The target was an NADPH-dependent FMN reductase-like domain-containing protein from Alphaproteobacteria: MAVTIFDQREVTLPLHDSVWHKTPEQNPDTGVRKLVQLAEQADAFVLASPIYHNGPSGVLKNALDHLAIKHFAYKPVGLISHGGNRTSQAVDQMRIWVRGLLGHAITTQICTQNGDFEAGGTDDPRISNRKRTIPRTCSLNGE

The starting design was a 63-residue minibinder: ELRVLIILDSNFRKLRDIARSHSARPLYAEIALEARRRRGDDGGDDRRRRREDVDDLLRALAR

Predicted starting complex, target first:
Amino acid sequence: MAVTIFDQREVTLPLHDSVWHKTPEQNPDTGVRKLVQLAEQADAFVLASPIYHNGPSGVLKNALDHLAIKHFAYKPVGLISHGGNRTSQAVDQMRIWVRGLLGHAITTQICTQNGDFEAGGTDDPRISNRKRTIPRTCSLNGE
Amino acid sequence: ELRVLIILDSNFRKLRDIARSHSARPLYAEIALEARRRRGDDGGDDRRRRREDVDDLLRALAR
């Protein structure tokens, strides 16, 4: 398995310009062309975002705006979020975006909160997984 | 060979630590399994292959 990380701390994408909507691979920005090439070659995706205002970051949405149905169609997508409180709201919105791209968002997801990383607690900073059923919060015990 | 693209947000350093955690292993196992099924190359479910796929994902995130 070959794994590539597109880390937007290392690559800054311009805001999507609709002039390139049908021809994203021809975008003048090198970072956008790299993202498009990687997405075209990918068999699966993992999307990771902080929770901002009950949703994913604008930075993640902008990356997806450079991509199209042909990049995602019928490919599995894993979803990860982190916020001050452990909620599924950002993941729930990412599932809507993935559906619009005809991607297959898998049932397993990861939602974390700040308390999972506190040094004085007994909580493991590791994230726990929720399968098939998603209550209001995800478990974080990693067991 | 299967190719997985991980898209990370720019402003949150904890995402890599979260993605690397032991709790993320079931997500990685499921993503690898579904990707292989979609390609028709799962050849039957191999426990060693599943572990290797998860380890590949975790190693990529360690960098």

At the site, the binder's strand ran between two target strands, forming backbone hydrogen bonds with target Ala2 to Gln8 on one side and Asp43 to Ala48 on the other. The binder's first helix lay near target His82 and Phe117, its second covered target Pro76 to Ile110, and its third rested against the target's N-terminus. All structures and binding outcomes were computed, not measured. Each design was compared with the baseline, the best design up to that point.

## Design 1: positions 32 and 56

For the Ala32Phe and Asp56Trp variant, predicted affinity fell relative to the baseline. Phe32, in the second helix, packed against target Met1, which alanine had only grazed. Trp56, in the third, also touched Met1 but lost the aspartate's hydrogen bond to its backbone. Extra bulk around an exposed chain end may have been a poor exchange for that bond.

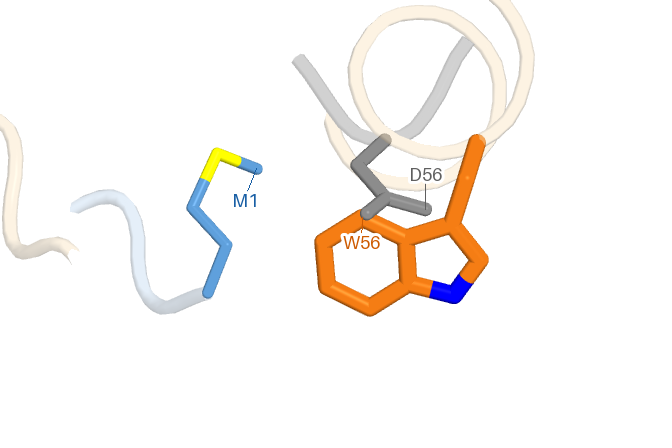
Asp56Trp beside target Met1, with the old binder laid onto the new pose, the old side chain gray, the new one orange and target residues blue. Throughout, dashed lines are the polar contacts of just the one model drawn; the discussion ignores those that don't recur across predictions.

## Design 2: positions 14 and 24

The pair Lys14Glu and Ala24Lys roughly matched the baseline in predicted binding. Glu14, in the first helix, settled against target His82 and Phe117, which lysine had scarcely reached. Lys24, in the second, found no lasting partner. The pose shifted without net benefit, and neither edit was kept.

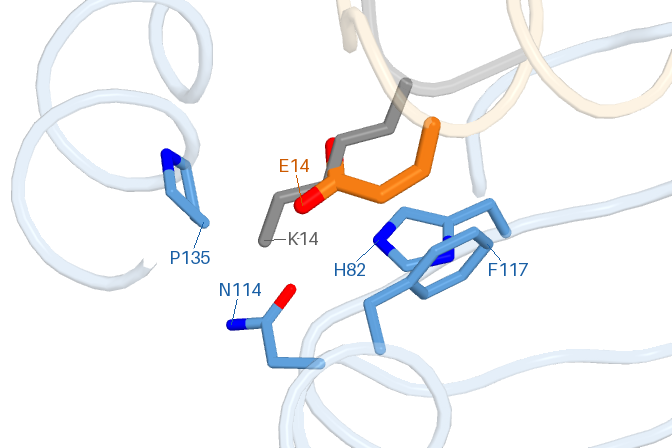
Lys14Glu with target His82, Asn114 and Phe117.

## Design 3: positions 23 and 53

The predicted effect of Ser23Asn and Asp53Thr was weaker binding. Asn23, in the second helix, gained a contact with target Ile134, while position 53, in the third, stayed against target Met1. Binder Glu1 lost its hydrogen bond to the Met1 backbone, so removing a negative charge near the target's amino terminus may have contributed.

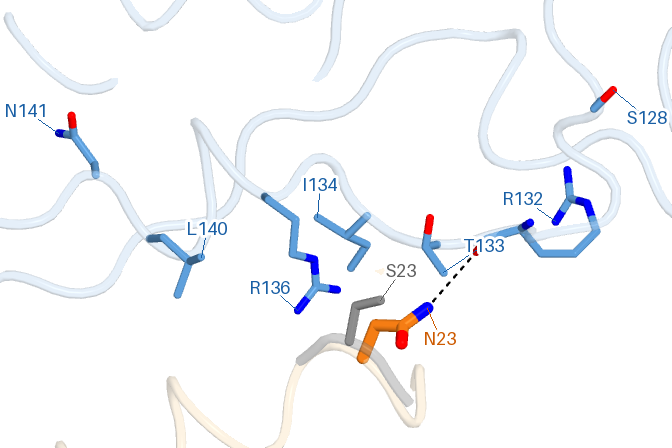
Ser23Asn with target Arg132, Thr133 and Ile134.

## Design 4: positions 6 and 10

Ile6Val and Ser10Gly yielded a binder predicted to grip the target more firmly than the baseline. Val6 gave up contact with target Val3 but kept the strand pairing and the packing against target Ile5 and Val46. In the following loop, serine had leaned on target Gln8 and Arg9, whereas Gly10 made a backbone hydrogen bond to target Asp7. Valine suits strands, and glycine's flexibility may have let the loop reach this partner. Both edits entered the baseline.

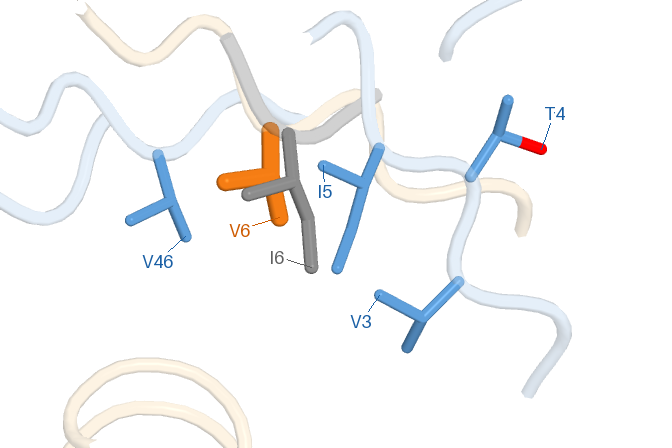
Ile6Val with target Val3, Thr4, Ile5 and Val46.

## Design 5: positions 7 and 31

The Ile7Gln and Ile31Gln variant seemed, in prediction, to bind far less strongly, and no reliable complex emerged. On the strand, Ile7 had packed against target Leu35, Phe45 and Leu47; in the second helix, Ile31 had touched target Ile106. Polar amides probably suited these oily surroundings poorly, although the cost of each was not separated.

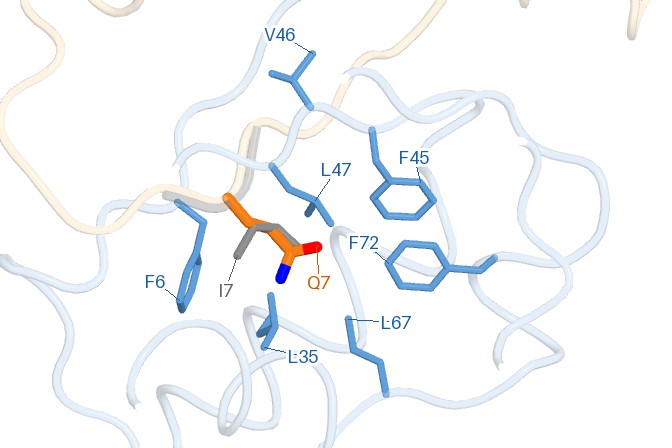
Ile7Gln with target Leu35, Phe45 and Leu47.

## Design 6: positions 17 and 31

With Asp17Glu and Ile31Val, predicted affinity rose. Position 17, in the first helix, had no stable target contact before or after, though glutamate generally favors helices more than aspartate. Val31 lay against target Ala44, Pro76 and Val77 in place of Ile106, and the binder's third helix reached target Ala73 and Tyr74. A smaller hydrophobic side chain may have let the helices settle closer. Both edits were carried forward.

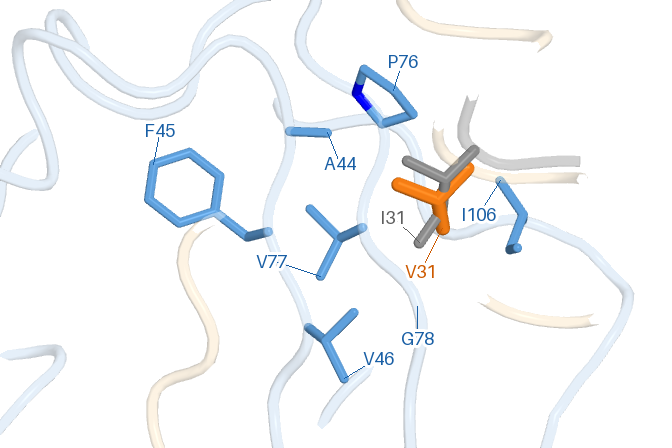
Ile31Val with target Ala44, Pro76, Val77 and Ile106.

## Design 7: positions 4 and 9

The pair Val4Ser and Asp9Leu greatly underperformed the baseline in predicted binding. The binder's strand slipped out of register. Val4 had paired with target Ala2 and Thr4, but Ser4 paired with target Asp43 and Ala44. Leu9 moved to target Phe6 and Gln8, abandoning the aspartate's hydrogen bonds to target Ala48 and Ser57. Together the edits apparently removed side chains that held the strand in place.

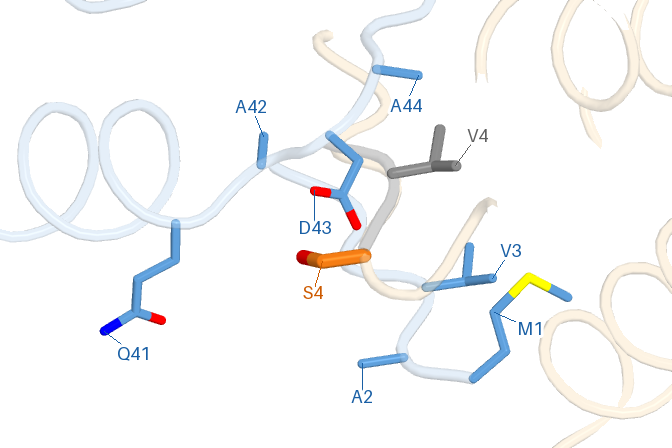
Val4Ser with target Met1, Ala2, Asp43 and Ala44.

## Design 8: positions 4 and 11

The expected effect of Val4Ser and Asn11Asp was much weaker binding. Here Ser4 kept the original pairing but lost valine's packing against target Ala44; serine is smaller, polar and less inclined to form strands. In the loop, Asp11 only brushed target Arg9, much as asparagine had, and binder Gly10 lost its bond to target Asp7. Either change could have contributed.

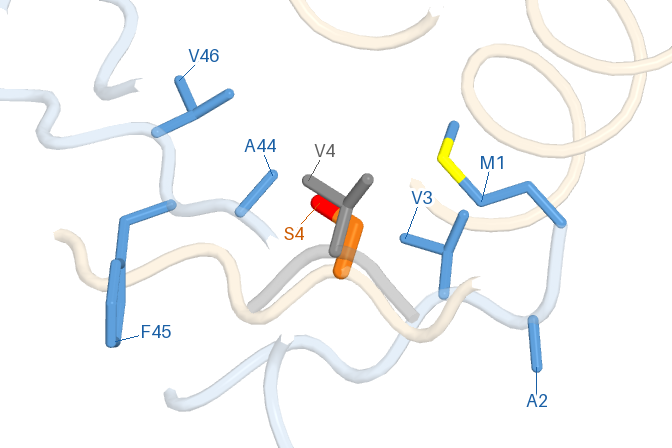
Val4Ser with target Met1, Ala2 and Ala44.

## Design 9: positions 11 and 14

Asn11Asp and Lys14Arg gave a binder modelled as gripping far less firmly. Arg14 added target His82 to lysine's contact with target Phe117. Asp11 drifted from target Arg9 to the edge of Tyr52, and the bond between binder Gly10 and target Asp7 again disappeared. A disturbed loop may have outweighed the added helix contact.

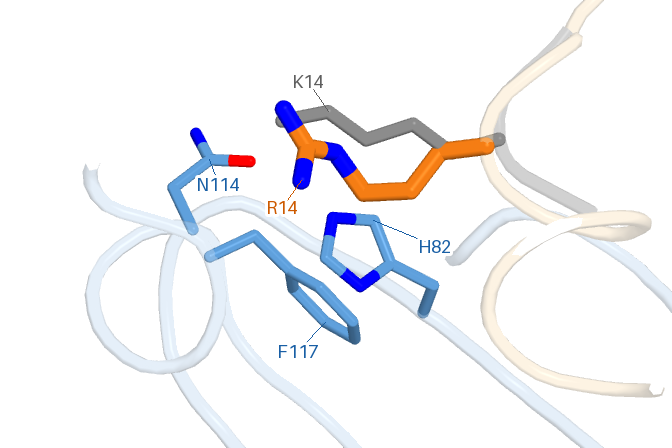
Lys14Arg with target His82, Asn114 and Phe117.

## Design 10: positions 9 and 15

The Asp9Leu and Leu15Met variant appeared in the model to bind about as strongly as the baseline. Leu9 lost the hydrogen bonds to target Ala48 and Ser57 but packed against target Gln8, Pro50 and Val59, which perhaps compensated. Met15, in the first helix, retained target Ala48 and Ser49 but not Pro50. Leucine at position 9 was thus tolerable in this setting, though neither edit was kept.

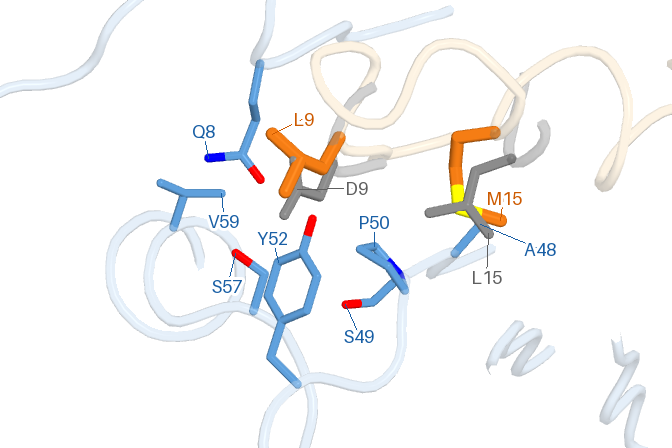
Asp9Leu and Leu15Met with target Gln8, Ala48, Ser49, Pro50, Ser57 and Val59.

## Design 11: positions 7 and 34

For the Ile7Val and Glu34Gln variant, computed affinity rose. Val7 no longer reached target Leu35 but kept its backbone pairing and its packing against target Leu47 and Leu60. In the second helix, Gln34 stayed on target Pro76, reached target Ile106 and turned a simple contact with target His104 into a hydrogen bond. A neutral amide may have suited this partly nonpolar patch better than a carboxylate. Both edits joined the baseline, with their individual shares unknown.

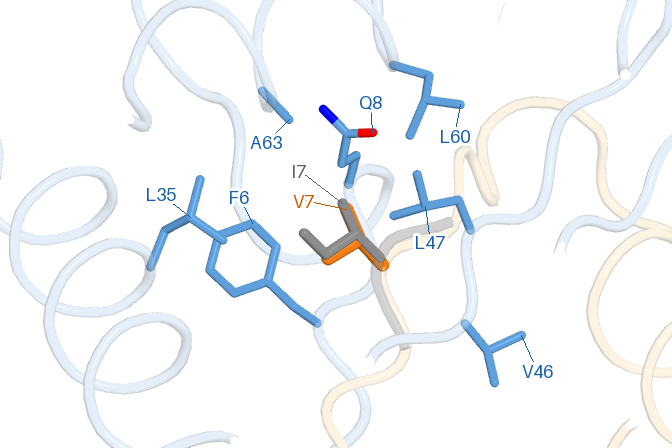
Ile7Val with target Leu35, Leu47 and Leu60.

## Design 12: positions 5 and 7

The pair Leu5Glu and Val7Tyr fell short of the baseline in predicted binding. Tyr7 reached well beyond valine, to target Phe6, Leu35, Phe45, Leu64 and Leu67. Glu5 formed a hydrogen bond to the target Ala39 backbone but placed a charge where leucine had packed against target Leu38 and Phe45. Burying these polar groups probably cost more than the wider contact returned.

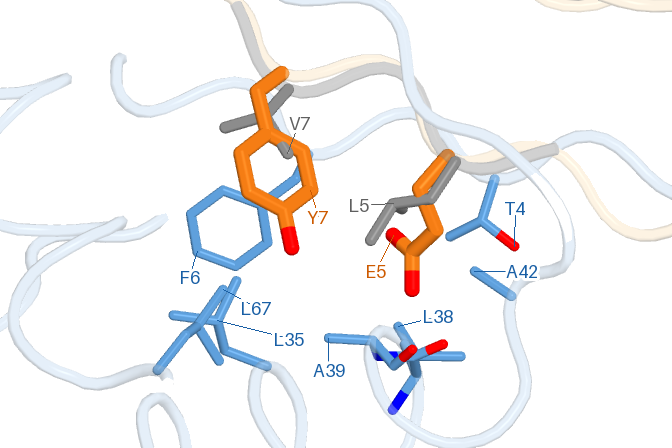
Val7Tyr and Leu5Glu with target Phe6, Leu35, Leu38, Ala39 and Leu67.

## Design 13: positions 5 and 13

Leu5Tyr and Arg13Pro were predicted to make binding much weaker. Tyr5 kept leucine's partners and added target Phe6 and Leu35, while binder Val7 lost target Leu60. In the loop, Pro13 still touched target Arg9 and removed a pairing of like charges. The contacts did not explain so large a loss; crowding by the ring or proline's rigid backbone were possible causes.

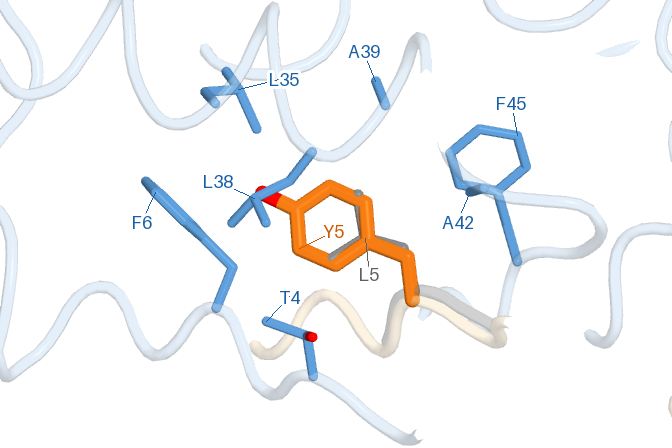
Leu5Tyr with target Phe6, Leu35, Leu38 and Phe45.

## Design 14: positions 4 and 14

Val4Ser and Lys14Arg produced a binder expected to hold the target far less firmly. Arg14 reached target His82 and Phe117, where this baseline's lysine had no lasting contact. Ser4 again lost target Ala44, and binder Gly10 lost target Asp7. Serine at position 4 was a recurring suspect, although it was never tested alone.

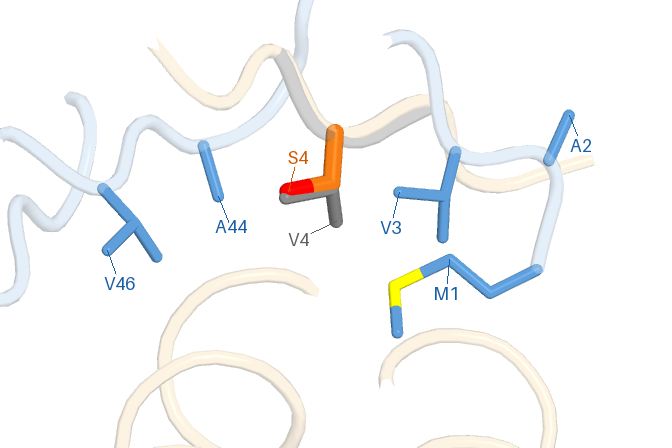
Val4Ser with target Met1, Ala2 and Ala44.

## Design 15: positions 8 and 9

The Leu8Ile and Asp9Leu variant seemed, by prediction, to bind much less strongly. At the end of the strand, Leu8 had paired with target Phe6 and Gln8, and Asp9 with target Ala48. Both replacements lost those bonds and only skimmed the surface. Since Leu9 had been tolerated in design 10, isoleucine's branching next to the backbone, or the combination, probably loosened this end.

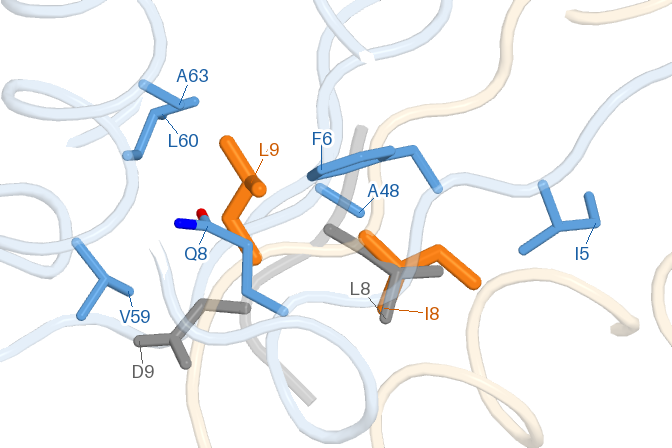
Leu8Ile and Asp9Leu with target Phe6, Gln8 and Ala48.

## Design 16: positions 9 and 23

With Asp9Glu and Ser23Asn, predicted affinity fell. Glu9 preserved the bonds to target Ala48 and Ser57, but neighboring Gly10 lost target Asp7. In this baseline, Ser23 formed backbone and side-chain hydrogen bonds with target Asp123; Asn23 turned instead to target Ile127. Each longer side chain may have displaced a useful polar contact.

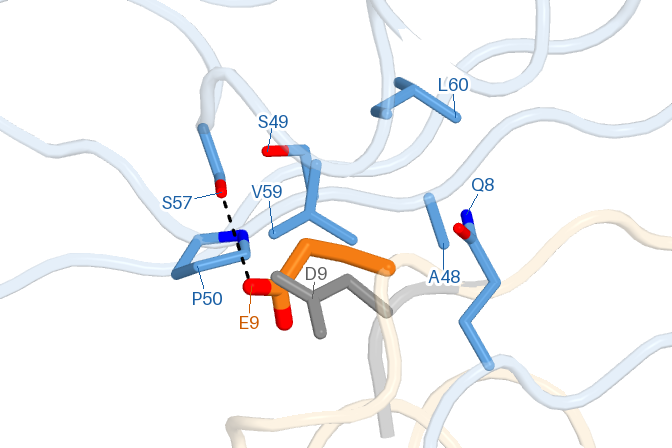
Asp9Glu with target Ala48, Ser49, Pro50, Ser57 and Val59.

## Design 17: positions 11 and 13

The pair Asn11Asp and Arg13Pro stood far below the baseline in predicted binding. Both loop positions had rested against target Arg9, and both replacements largely withdrew from it. Binder Ser21 also lost target Phe117, and binder His22 lost target Asp123. The charge changes looked favorable beside an arginine, so loop shape probably mattered more than charge.

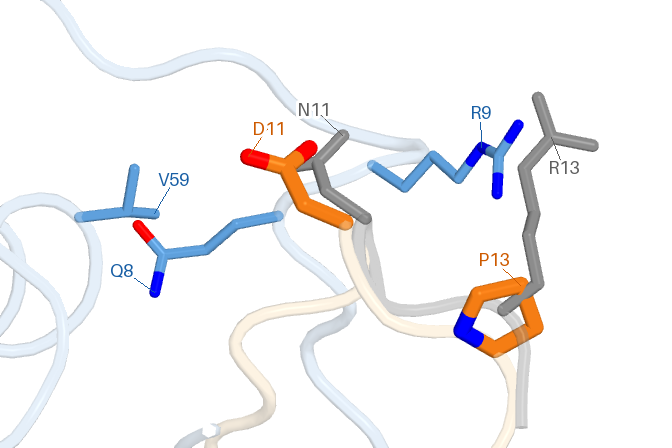
Asn11Asp and Arg13Pro with target Gln8, Arg9 and Val59.

## What the target wanted

The best design overall was design 11, carrying Ile6Val, Ile7Val, Ser10Gly, Asp17Glu, Ile31Val and Glu34Gln: ELRVLVVLDGNFRKLREIARSHSARPLYAEVALQARRRRGDDGGDDRRRRREDVDDLLRALAR

Its complex was modelled with confidence, and it was predicted to bind far better than the starting design.

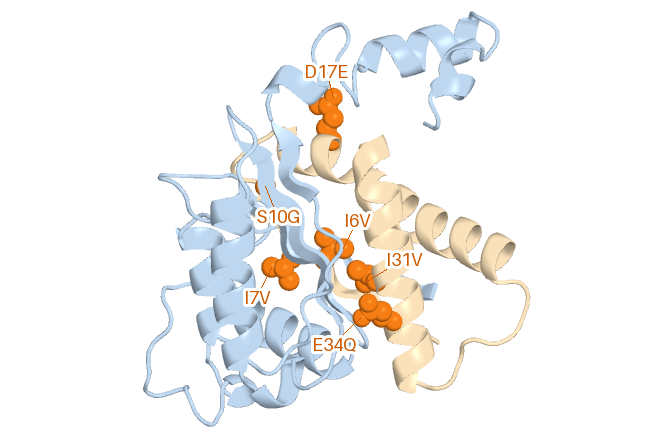
The final complex, with the target pale blue, the binder pale orange and side chains that differ from the start as orange spheres.

The predictions favored a binder strand paired with target strands on both sides and lined with aliphatic side chains: Val4 against target Ala44, Leu5 against target Leu38 and Phe45, Val6 against target Ile5 and Val46, Val7 against target Leu47 and Leu60, and Leu8 securing the end. In the binder's loop, they favored Gly10 bonded to target Asp7, with Asn11 and Arg13 retained. Asp9 bonded to target Ser57, though leucine could serve in one setting.

In the binder's helices, the favored choices were a small hydrophobic residue at 31, neutral glutamine at 34 beside target His104, serine at 23 beside target Asp123, and aspartates at 53 and 56 near target Met1.

Because edits came in pairs, the warnings applied to combinations. The predictions disfavored designs with polar or aromatic replacements at binder positions 4, 5 and 7, and those containing Leu8Ile, Asn11Asp, Arg13Pro, Lys14Arg or Ser23Asn. Compact side chains that preserved the backbone pairing generally fared better than larger ones that touched more of the target.